# Fitting a nanobody to an aromatic and acidic site

How can one binder satisfy both oily rings and negative charges? The C-terminal region of this target, an ATPase from Anabaena sp. FACHB-1237, sets helix-borne tryptophan, phenylalanine and tyrosine beside acidic side chains. The rings offer surface to bury, but burying an acid without a partner is costly.

The target sequence, possibly a single domain: MDNLLSQVKAESSAINSVNIGNISIFGGADKSYESDPLMDNLLSQVKGDIAKKEAEEELRKQAEIAREKQRQAEIKAQELVKLEKQAQEWLKKLDPLSTEGLWFEGFARNYPSKLAAAIDYLNDN

The starting nanobody: QVQLVESGGGLVQAGGSLRLSCAASERTSSFKVMGWFRQAPGKEREFVAAIVGKNGYLDYADSVKGRFTISRDNNKNTISLQMNSLKPEDTAVYYCAASRRVRGYPSESAAEHWGQGTQVTVSS

This is the structural model for those sequences.
């Protein structure tokens, strides 16, 4: 929030060097014009437009990041489903008395289930 | 490119101990298997010990069970092999090895990356 306000104020300061009207108090101080109400409204609109544009650009960037995250999550979910099926089929075919079967039994004790162990065992990634 | 560098080898009397270390150029957690093989003169390289899978299953060759302990320090990107009660038969070049897949281990052909080896000599 404070960074957006600072950015807008910095741009507004550059605009403040441009005077649009000549409204002055006669015989007054040598200070430049009091704020011109029309110029203040225009500066306010420019600040608001810039803030809106920056907010819209950030929303587009966040939406693109979210879509890519979702796409990657869907790919990973599909890969996991495939690997889970492969692990289930592999477990059905595994000879528990074979060398691999006996070794797998020990390996699987570190897992909450044989399926979880088989998924890790078969995952080449 | 993955690099594995062993250290800690040397000469020790029978009954003594040595601790081998293997430093990896990548995070050790990126490998599914990290472990040790050894090769005595005139013999084929044989499996010694490994840390297998994401849950860290510890596997040992029968000849070293109870005497050797493998460990991993992911903060230092190292694995270690504590070798106790050493025998002359343990004399070999010890190699660190790593793989990104579990299946096929503890075969030498399943290892994807190898260190240069460190000599361990156990005198009687």
């Amino acid at each position: 929030m404070d960074n957006l306000l600072s950015q807008v104020k910095a741009e507004s300061s550059a605009i403040n060097s441009v005077n649009i009207g000549n409204i002055s108090i006669f015989g007054g101080a040598d200070k430049s014009y009091e704020s011109d109400p029309l110029m203040d409204n225009l500066l306010s609109q420019v600040k608001g437009d810039i803030a809106k544009k920056e907010a819209e650009e950030e929303l587009r960037k966040q939406a693109e990041i979210a879509r890519e995250k979702q796409r990657q999550a869907e790919i990973k979910a599909q890969e996991l489903v495939k690997l889970e099926k492969q692990a289930q089929e592999w477990l059905k075919k595994l000879d528990p008395l074979s060398t691999e079967g006996l070794w797998f039994e020990g390996f699987a004790r570190n897992y909450p289930s044989k399926l979880a162990a088989a998924i890790d065992y078969l995952n080449d990634n | 490119q993955v690099q594995l560098v062993e250290s800690g080898g040397g000469l020790v009397q029978a009954g003594g101990s040595l601790r081998l270390s293997c430093a990896a150029s990548e995070r050790t957690s990126s490998f599914k298997v990290m472990g040790w093989f050894r090769q005595a003169p005139g013999k084929e390289r044989e499996f010694v010990a490994a840390i297998v899978g994401k849950n860290g299953y510890l596997d040992y060759a029968d000849s070293v069970k109870g005497r050797f302990t493998i460990s991993r320090d992911n903060n230092k990107n190292t694995i270690s092999l504590q070798m106790n009660s050493l025998k002359p038969e343990d004399t070999a070049v010890y190699y660190c090895a790593a793989s990104r897949r579990v299946r096929g281990y503890p075969s030498e052909s399943a290892a994807e990356h190898w260190g240069q080896g460190t000599q361990v000599t156990v005198s009687s």

All structures and effects here are computed predictions, not measurements. Numbering is sequential along each chain, with no antibody scheme. Residues belong to the nanobody unless marked as the target's. Each round is compared with the baseline, the best design so far.

## 1. What does K32R/V52M do?

K32 in CDR1 forms a salt bridge with target D120, and V52 in CDR2 rests on target W103 and F107. The pair is predicted to boost binding and becomes the baseline. R32 keeps the bridge, reaches target N123 and hydrogen-bonds to the target's N125 backbone, while M52 lies against target W103. Arginine's wider spread of hydrogen-bond donors may help, though neither substitution is tested alone.

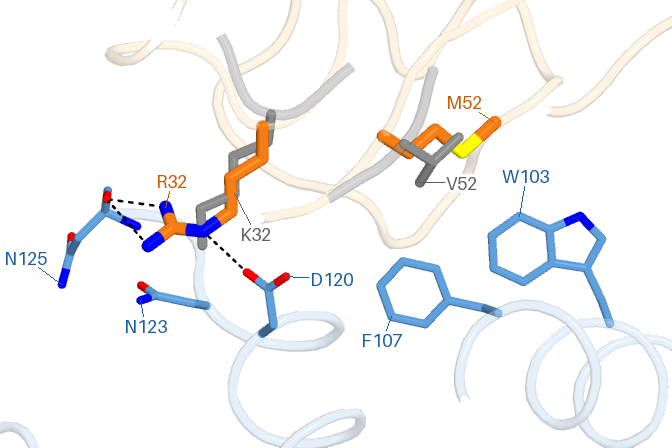
K32R/V52M, with old side chains gray, new ones orange, and target W103, F107, D120, N123 and N125 blue. Throughout, dashed lines are the polar contacts of just the one model drawn; some don't hold up in repeat predictions, and the text doesn't count them.

## 2. How does K54P/Y57F/V102I fare?

In CDR2, K54's backbone hydrogen-bonds to target Y111 and D120, and Y57 covers target W103, G106 and F107. V102 in CDR3 meets target W103, F107 and Y121. Predicted binding is essentially unchanged, so the baseline stays. P54 loses those hydrogen bonds, F57 sits on target F107 and N110, and I102 adds target D120. Gains and losses may cancel.

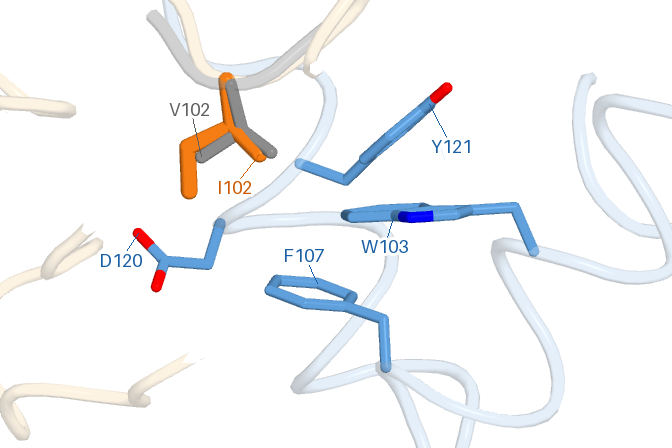
V102I with target W103, F107, D120 and Y121.

## 3. What about K54P/V102I/P106K?

The same backbone-bonded K54 and ring-facing V102 change, now with P106, a CDR3 residue without lasting target contact. This variant is expected to be a stronger binder and is carried forward. P54 leans on target Y111, I102 meets target F107, D120 and Y121, and K106 stays unengaged. Nearby, R100 gains target N125 and Y105 hydrogen-bonds to target W103. The difference from round 2 could reflect keeping Y57 or a CDR3 loop freed of its proline.

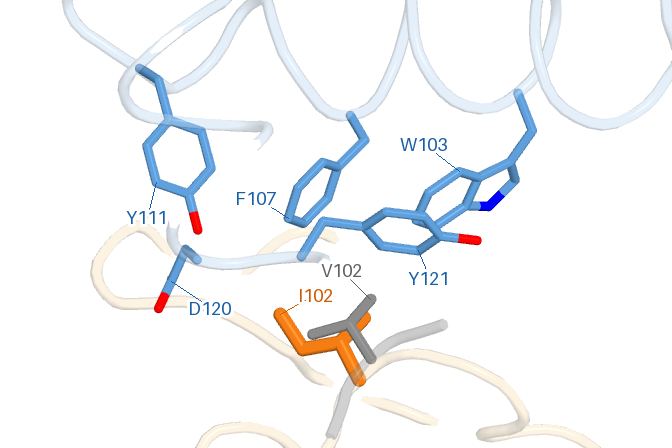
V102I with target W103, F107, Y111, D120 and Y121.

## 4. What follows from G53L/Y57W?

G53 in CDR2 only grazes target Y111 and D120, while Y57 spans target W103, G106 and F107. Enlarging both is predicted to diminish binding, and the baseline stands. W57 reaches the same partners and L53 finds none. P54 leaves target Y111, and N55 shifts from target N110 to F107 and Y111, suggesting that the added bulk distorts CDR2.

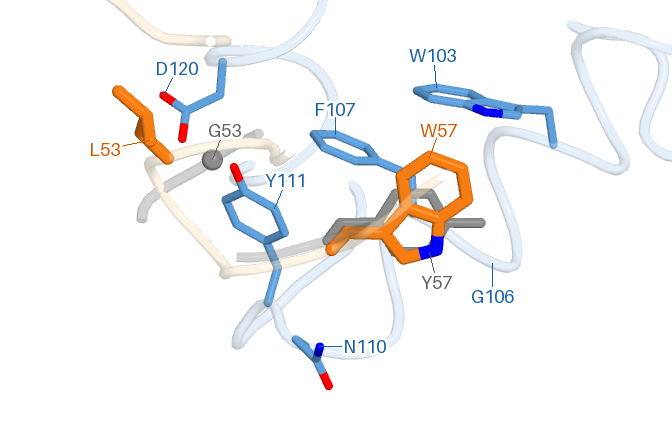
Y57W and G53L with target W103, G106, F107, N110, Y111 and D120.

## 5. Where does G53L/I102M/R103S lead?

G53 sits at the contact's edge, and I102 meets target F107, D120 and Y121. R103 in CDR3 forms a salt bridge with target E100 and lies along target Y121 and L122. A much weaker binder is expected, and it is set aside. No reliable bound arrangement emerges. Serine lacks arginine's charge and reach, a plausible cause among three changes.

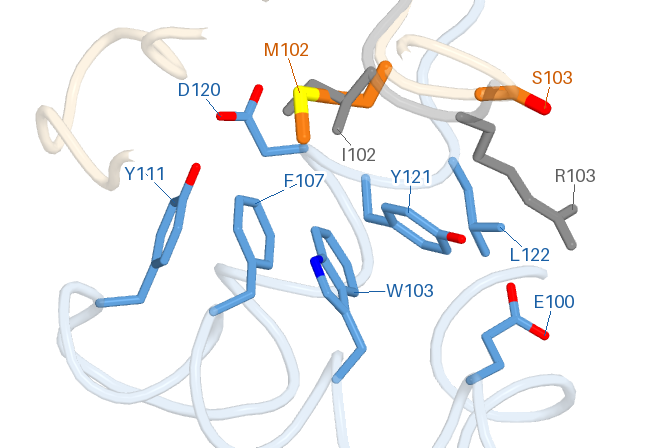
I102M and R103S overlaid on the baseline pose, with target E100, F107, Y121 and L122.

## 6. What is the effect of Y57D/Y105F?

Y57 covers target W103, G106 and F107, and Y105 in CDR3 touches and hydrogen-bonds to target W103. These substitutions are predicted to diminish binding sharply and are dropped. The nanobody cannot be placed with confidence. Aspartate would bring a charge onto a largely nonpolar patch, probably a greater disturbance than removing Y105's hydroxyl.

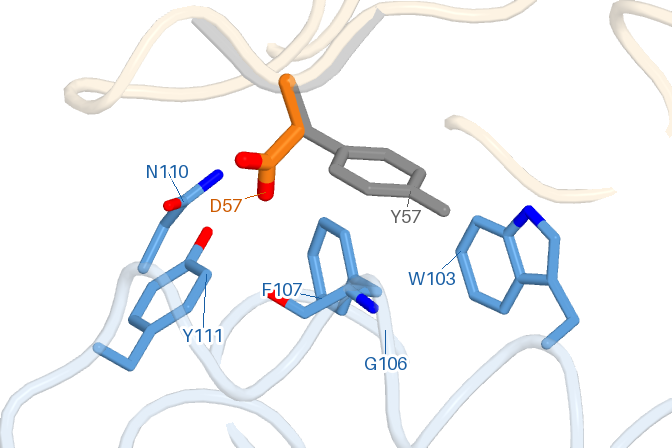
Y57D overlaid on the baseline pose, with target W103, G106 and F107.

## 7. How does CDR3 respond to R103P/G104P/Y105F?

R103 engages target E100, Y121 and L122, G104 has no regular partner, and Y105 bonds to target W103. The variant is expected to be a far weaker binder, leaving the baseline in place. Its position on the target is uncertain. Consecutive prolines may force a different loop shape, besides removing the salt bridge.

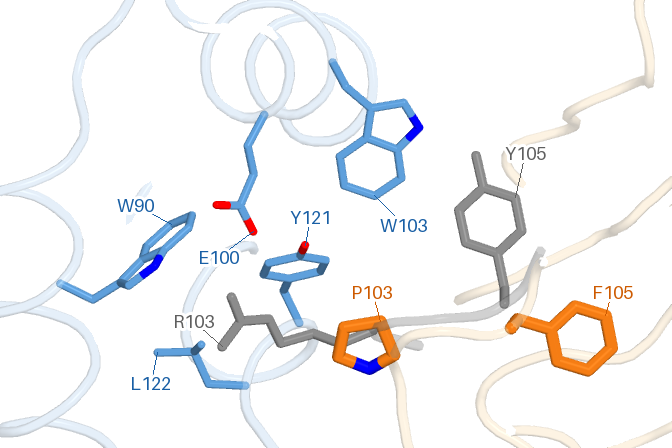
R103P and Y105F overlaid on the baseline pose, with target E100, W103, Y121 and L122.

## 8. What comes of Y57L/I102Y/R103F?

Y57 rests on target W103, G106 and F107; I102 on target F107, D120 and Y121; and R103 on target E100, Y121 and L122. The combination is predicted to diminish binding and is not kept. L57 misses target G106, while Y102 retains isoleucine's partners. F103 holds target Y121 and L122 and adds a backbone hydrogen bond, but the salt bridge is gone. A large side chain apparently replaces arginine's packing, though not its charge.

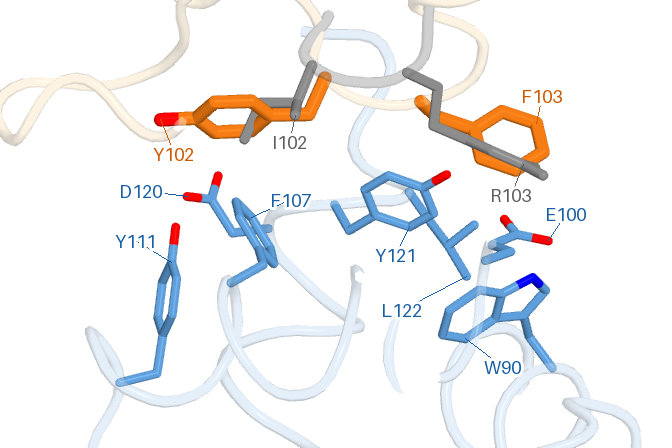
I102Y and R103F with target E100, F107, D120, Y121 and L122.

## 9. What happens with N55S/D59S/R103E?

In CDR2, N55 hydrogen-bonds to the target's N110 backbone and D59 brushes target W103. R103 pairs with target E100. Binding is predicted to diminish greatly, so the baseline holds. There is no dependable complex to inspect, but E103 would face target E100 with a like charge, making repulsion a likely contributor.

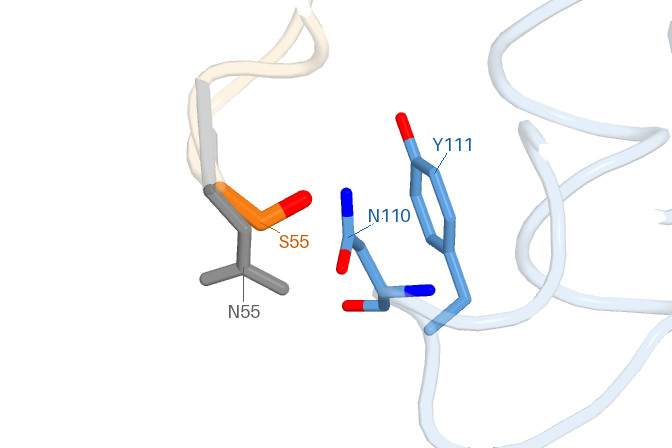
N55S overlaid on the baseline pose, with target N110 and Y111.

## 10. How does P54D/Y57I/R100N compare?

P54 touches target Y111, Y57 covers target W103, G106 and F107, and R100 in CDR3 meets target N125. This is expected to be a much weaker binder and is discarded. The prediction yields no trustworthy placement. Losing the ring may matter, as may adding an acid and removing a base near the target's acidic tail.

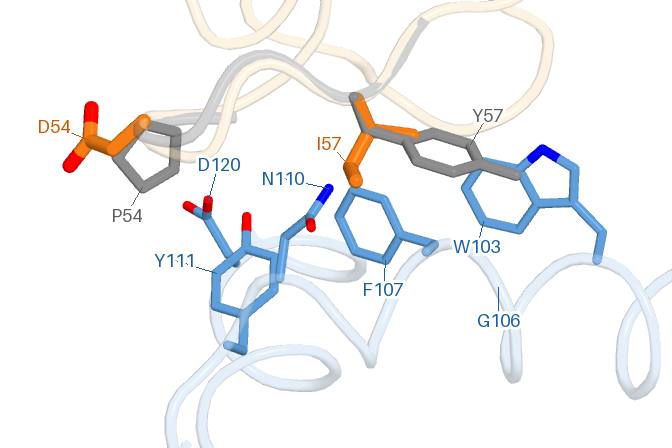
Y57I and P54D overlaid on the baseline pose, with target W103, F107, Y111 and D120.

## 11. What does N55R/Y57F/S109E bring?

N55 bonds to the target's N110 backbone, Y57 lies across target W103, G106 and F107, and S109 in CDR3 has no stable contact. Together the substitutions are predicted to boost binding, giving a new baseline. R55 touches target N110 without the hydrogen bond, F57 adds target N110 to tyrosine's partners, and E109 remains unengaged. A plain ring may suit this patch, although Y57F also appears in the neutral round 2.

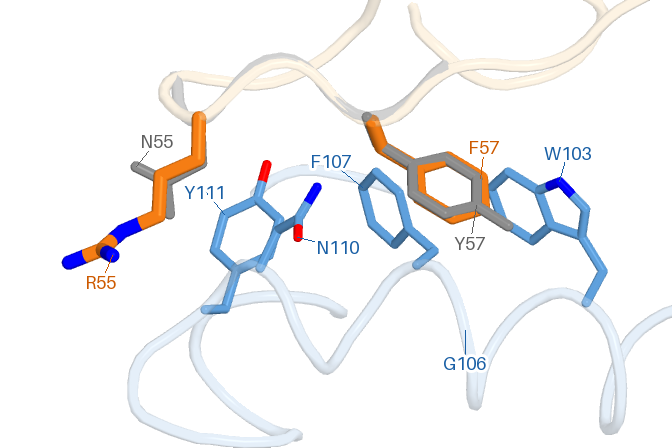
Y57F and N55R with target W103, G106, F107 and N110.

## 12. Where does R55H/F57I/R100L leave binding?

R55 touches target N110, F57 stretches from target W103 to N110, and R100 meets target N125. A far weaker binder is expected, so the baseline remains. H55 adds target Y111, and L100 only skims the target's tail. I57 meets target F107, N110 and Y111 but abandons W103 and G106, suggesting that a branched chain cannot cover what a flat ring does.

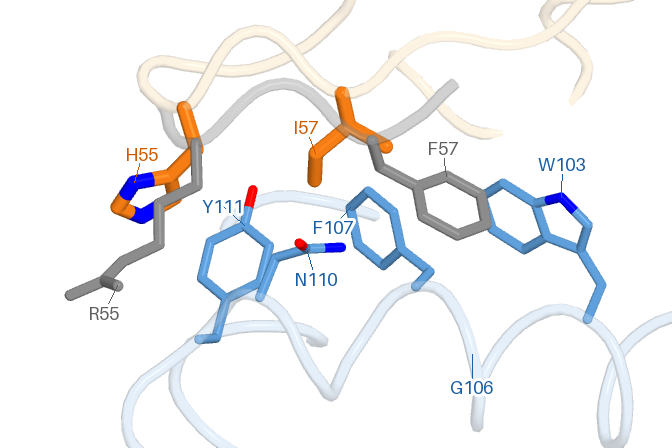
F57I and R55H with target W103, G106, F107, N110 and Y111.

## 13. What results from F57R/R101Y?

F57 covers target W103, G106, F107 and N110, while R101 in CDR3 rests against target D124. The pair is predicted to diminish binding severely and is left behind. No convincing docking appears. Moving a charge onto the aromatic patch and taking one from beside an aspartate could each be costly.

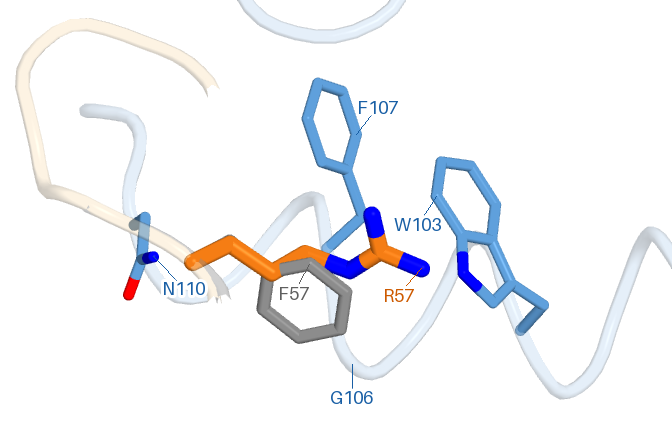
F57R overlaid on the baseline pose, with target W103, G106, F107 and N110.

## 14. How does G53L/R101Y/R103V turn out?

G53 lies close to target Y111 and D120, R101 contacts target D124, and R103 engages target E100, Y121 and L122. The variant is expected to be a much weaker binder and is not adopted. How it would sit is unresolved. CDR3 loses two positive charges that face acids, which probably compounds any strain from L53.

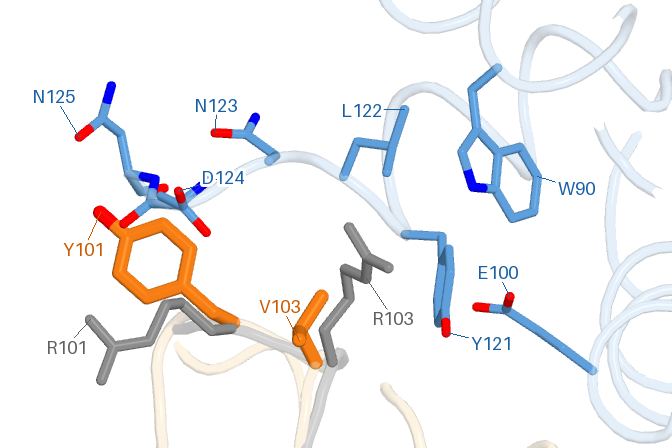
R103V and R101Y overlaid on the baseline pose, with target E100, Y121, L122 and D124.

## 15. What does R32K/F57Y change?

R32 engages target D120, N123 and N125, and F57 covers target W103, G106, F107 and N110. Restoring both starting residues is predicted to diminish binding greatly, so the baseline is retained. K32 keeps the salt bridge and backbone bond but misses target N123. Y57 loses target N110, and R100 loses target N125. These modest shifts do not explain so large a drop.

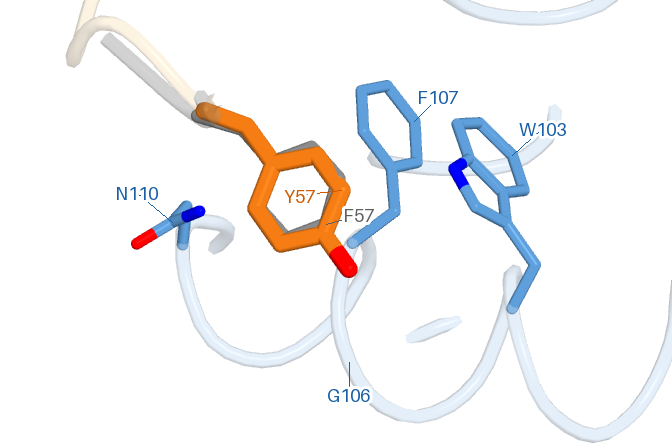
F57Y with target W103, G106, F107 and N110.

## 16. How does R32H/R55S/R100K behave?

R32 holds target D120, N123 and N125, R55 touches target N110, and R100 meets target N125. This variant is expected to be a far weaker binder and goes no further. The nanobody docks differently, with H32 on target L80, S55 bonded to target E84, and K100 just reaching target K76 and N123. Histidine, shorter and mostly uncharged, may be unable to anchor the original arrangement.

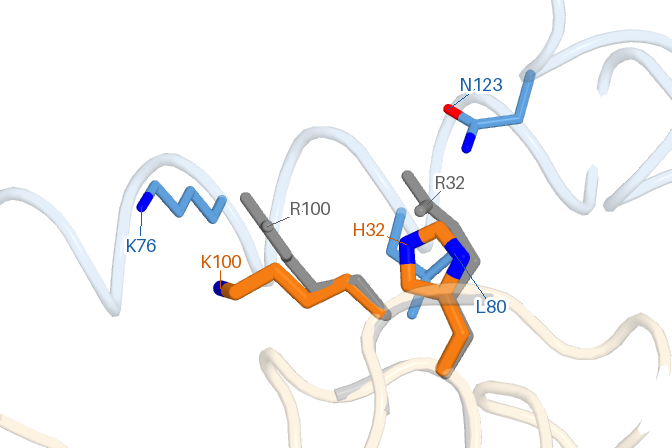
R32H and R100K with target K76, L80 and N123, the baseline binder overlaid on the variant's pose.

## 17. What is the result of V33S/R55N/Y105F?

V33 in CDR1 has no lasting target contact, R55 touches target N110, and Y105 bonds to target W103. The trio is predicted to boost binding and becomes the baseline. N55 regains its bond to the target's N110 backbone, while neither S33 nor F105 holds the target. D59 now hydrogen-bonds to target W103, perhaps taking over from Y105. Y105F is evidently tolerable here, which points toward its companions in rounds 6 and 7.

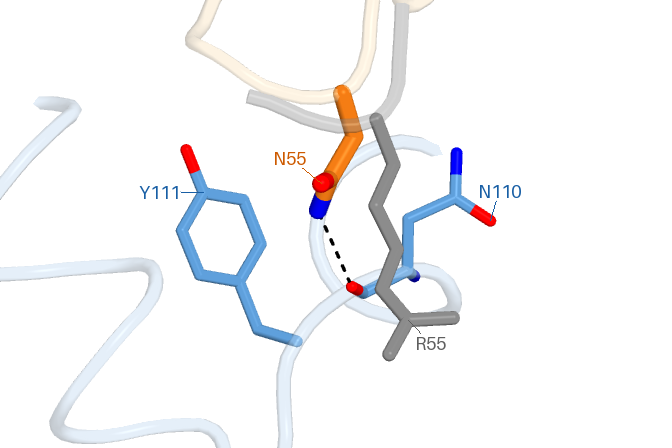
R55N with target N110 and Y111.

## What this target wants

The round 17 design is the best overall. It is expected to be a far stronger binder than the start, although its modelled interface is only moderately certain.

Its sequence: QVQLVESGGGLVQAGGSLRLSCAASERTSSFRSMGWFRQAPGKEREFVAAIMGPNGFLDYADSVKGRFTISRDNNKNTISLQMNSLKPEDTAVYYCAASRRIRGFKSEEAAEHWGQGTQVTVSS

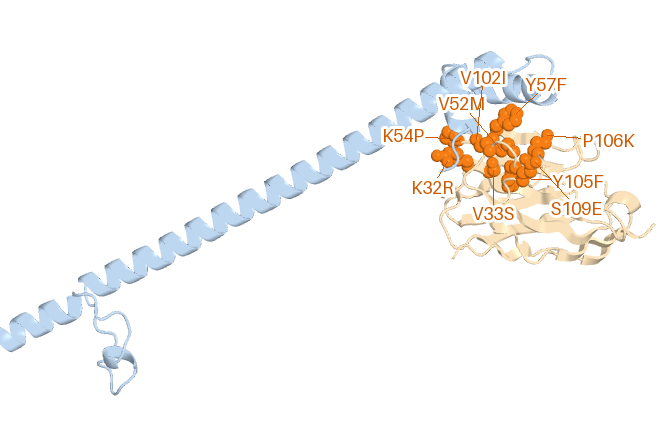
The final complex, with target pale blue, nanobody pale orange, and side chains that differ from the start as orange spheres.

Because substitutions come in groups, each preference is an inference. Over the target's aromatic residues, the predictions favor nonpolar cover: F57 on target W103, G106 and F107, M52 on target W103, and I102 on target F107 and Y121. Short polar side chains complete this patch, with N55 bonding to the target's N110 backbone and D59 to target W103.

Around the acids, they favor arginine. R103 pairs with target E100 while lying against target W90, Y121 and L122, and R101 meets target D124. R32 holds target N123 and N125, though its earlier salt bridge to target D120 is not evident in the final model.

The predictions disfavor charged, aliphatic or oversized residues at 57, leucine in place of G53, and replacing the arginines at 32, 100, 101 or 103.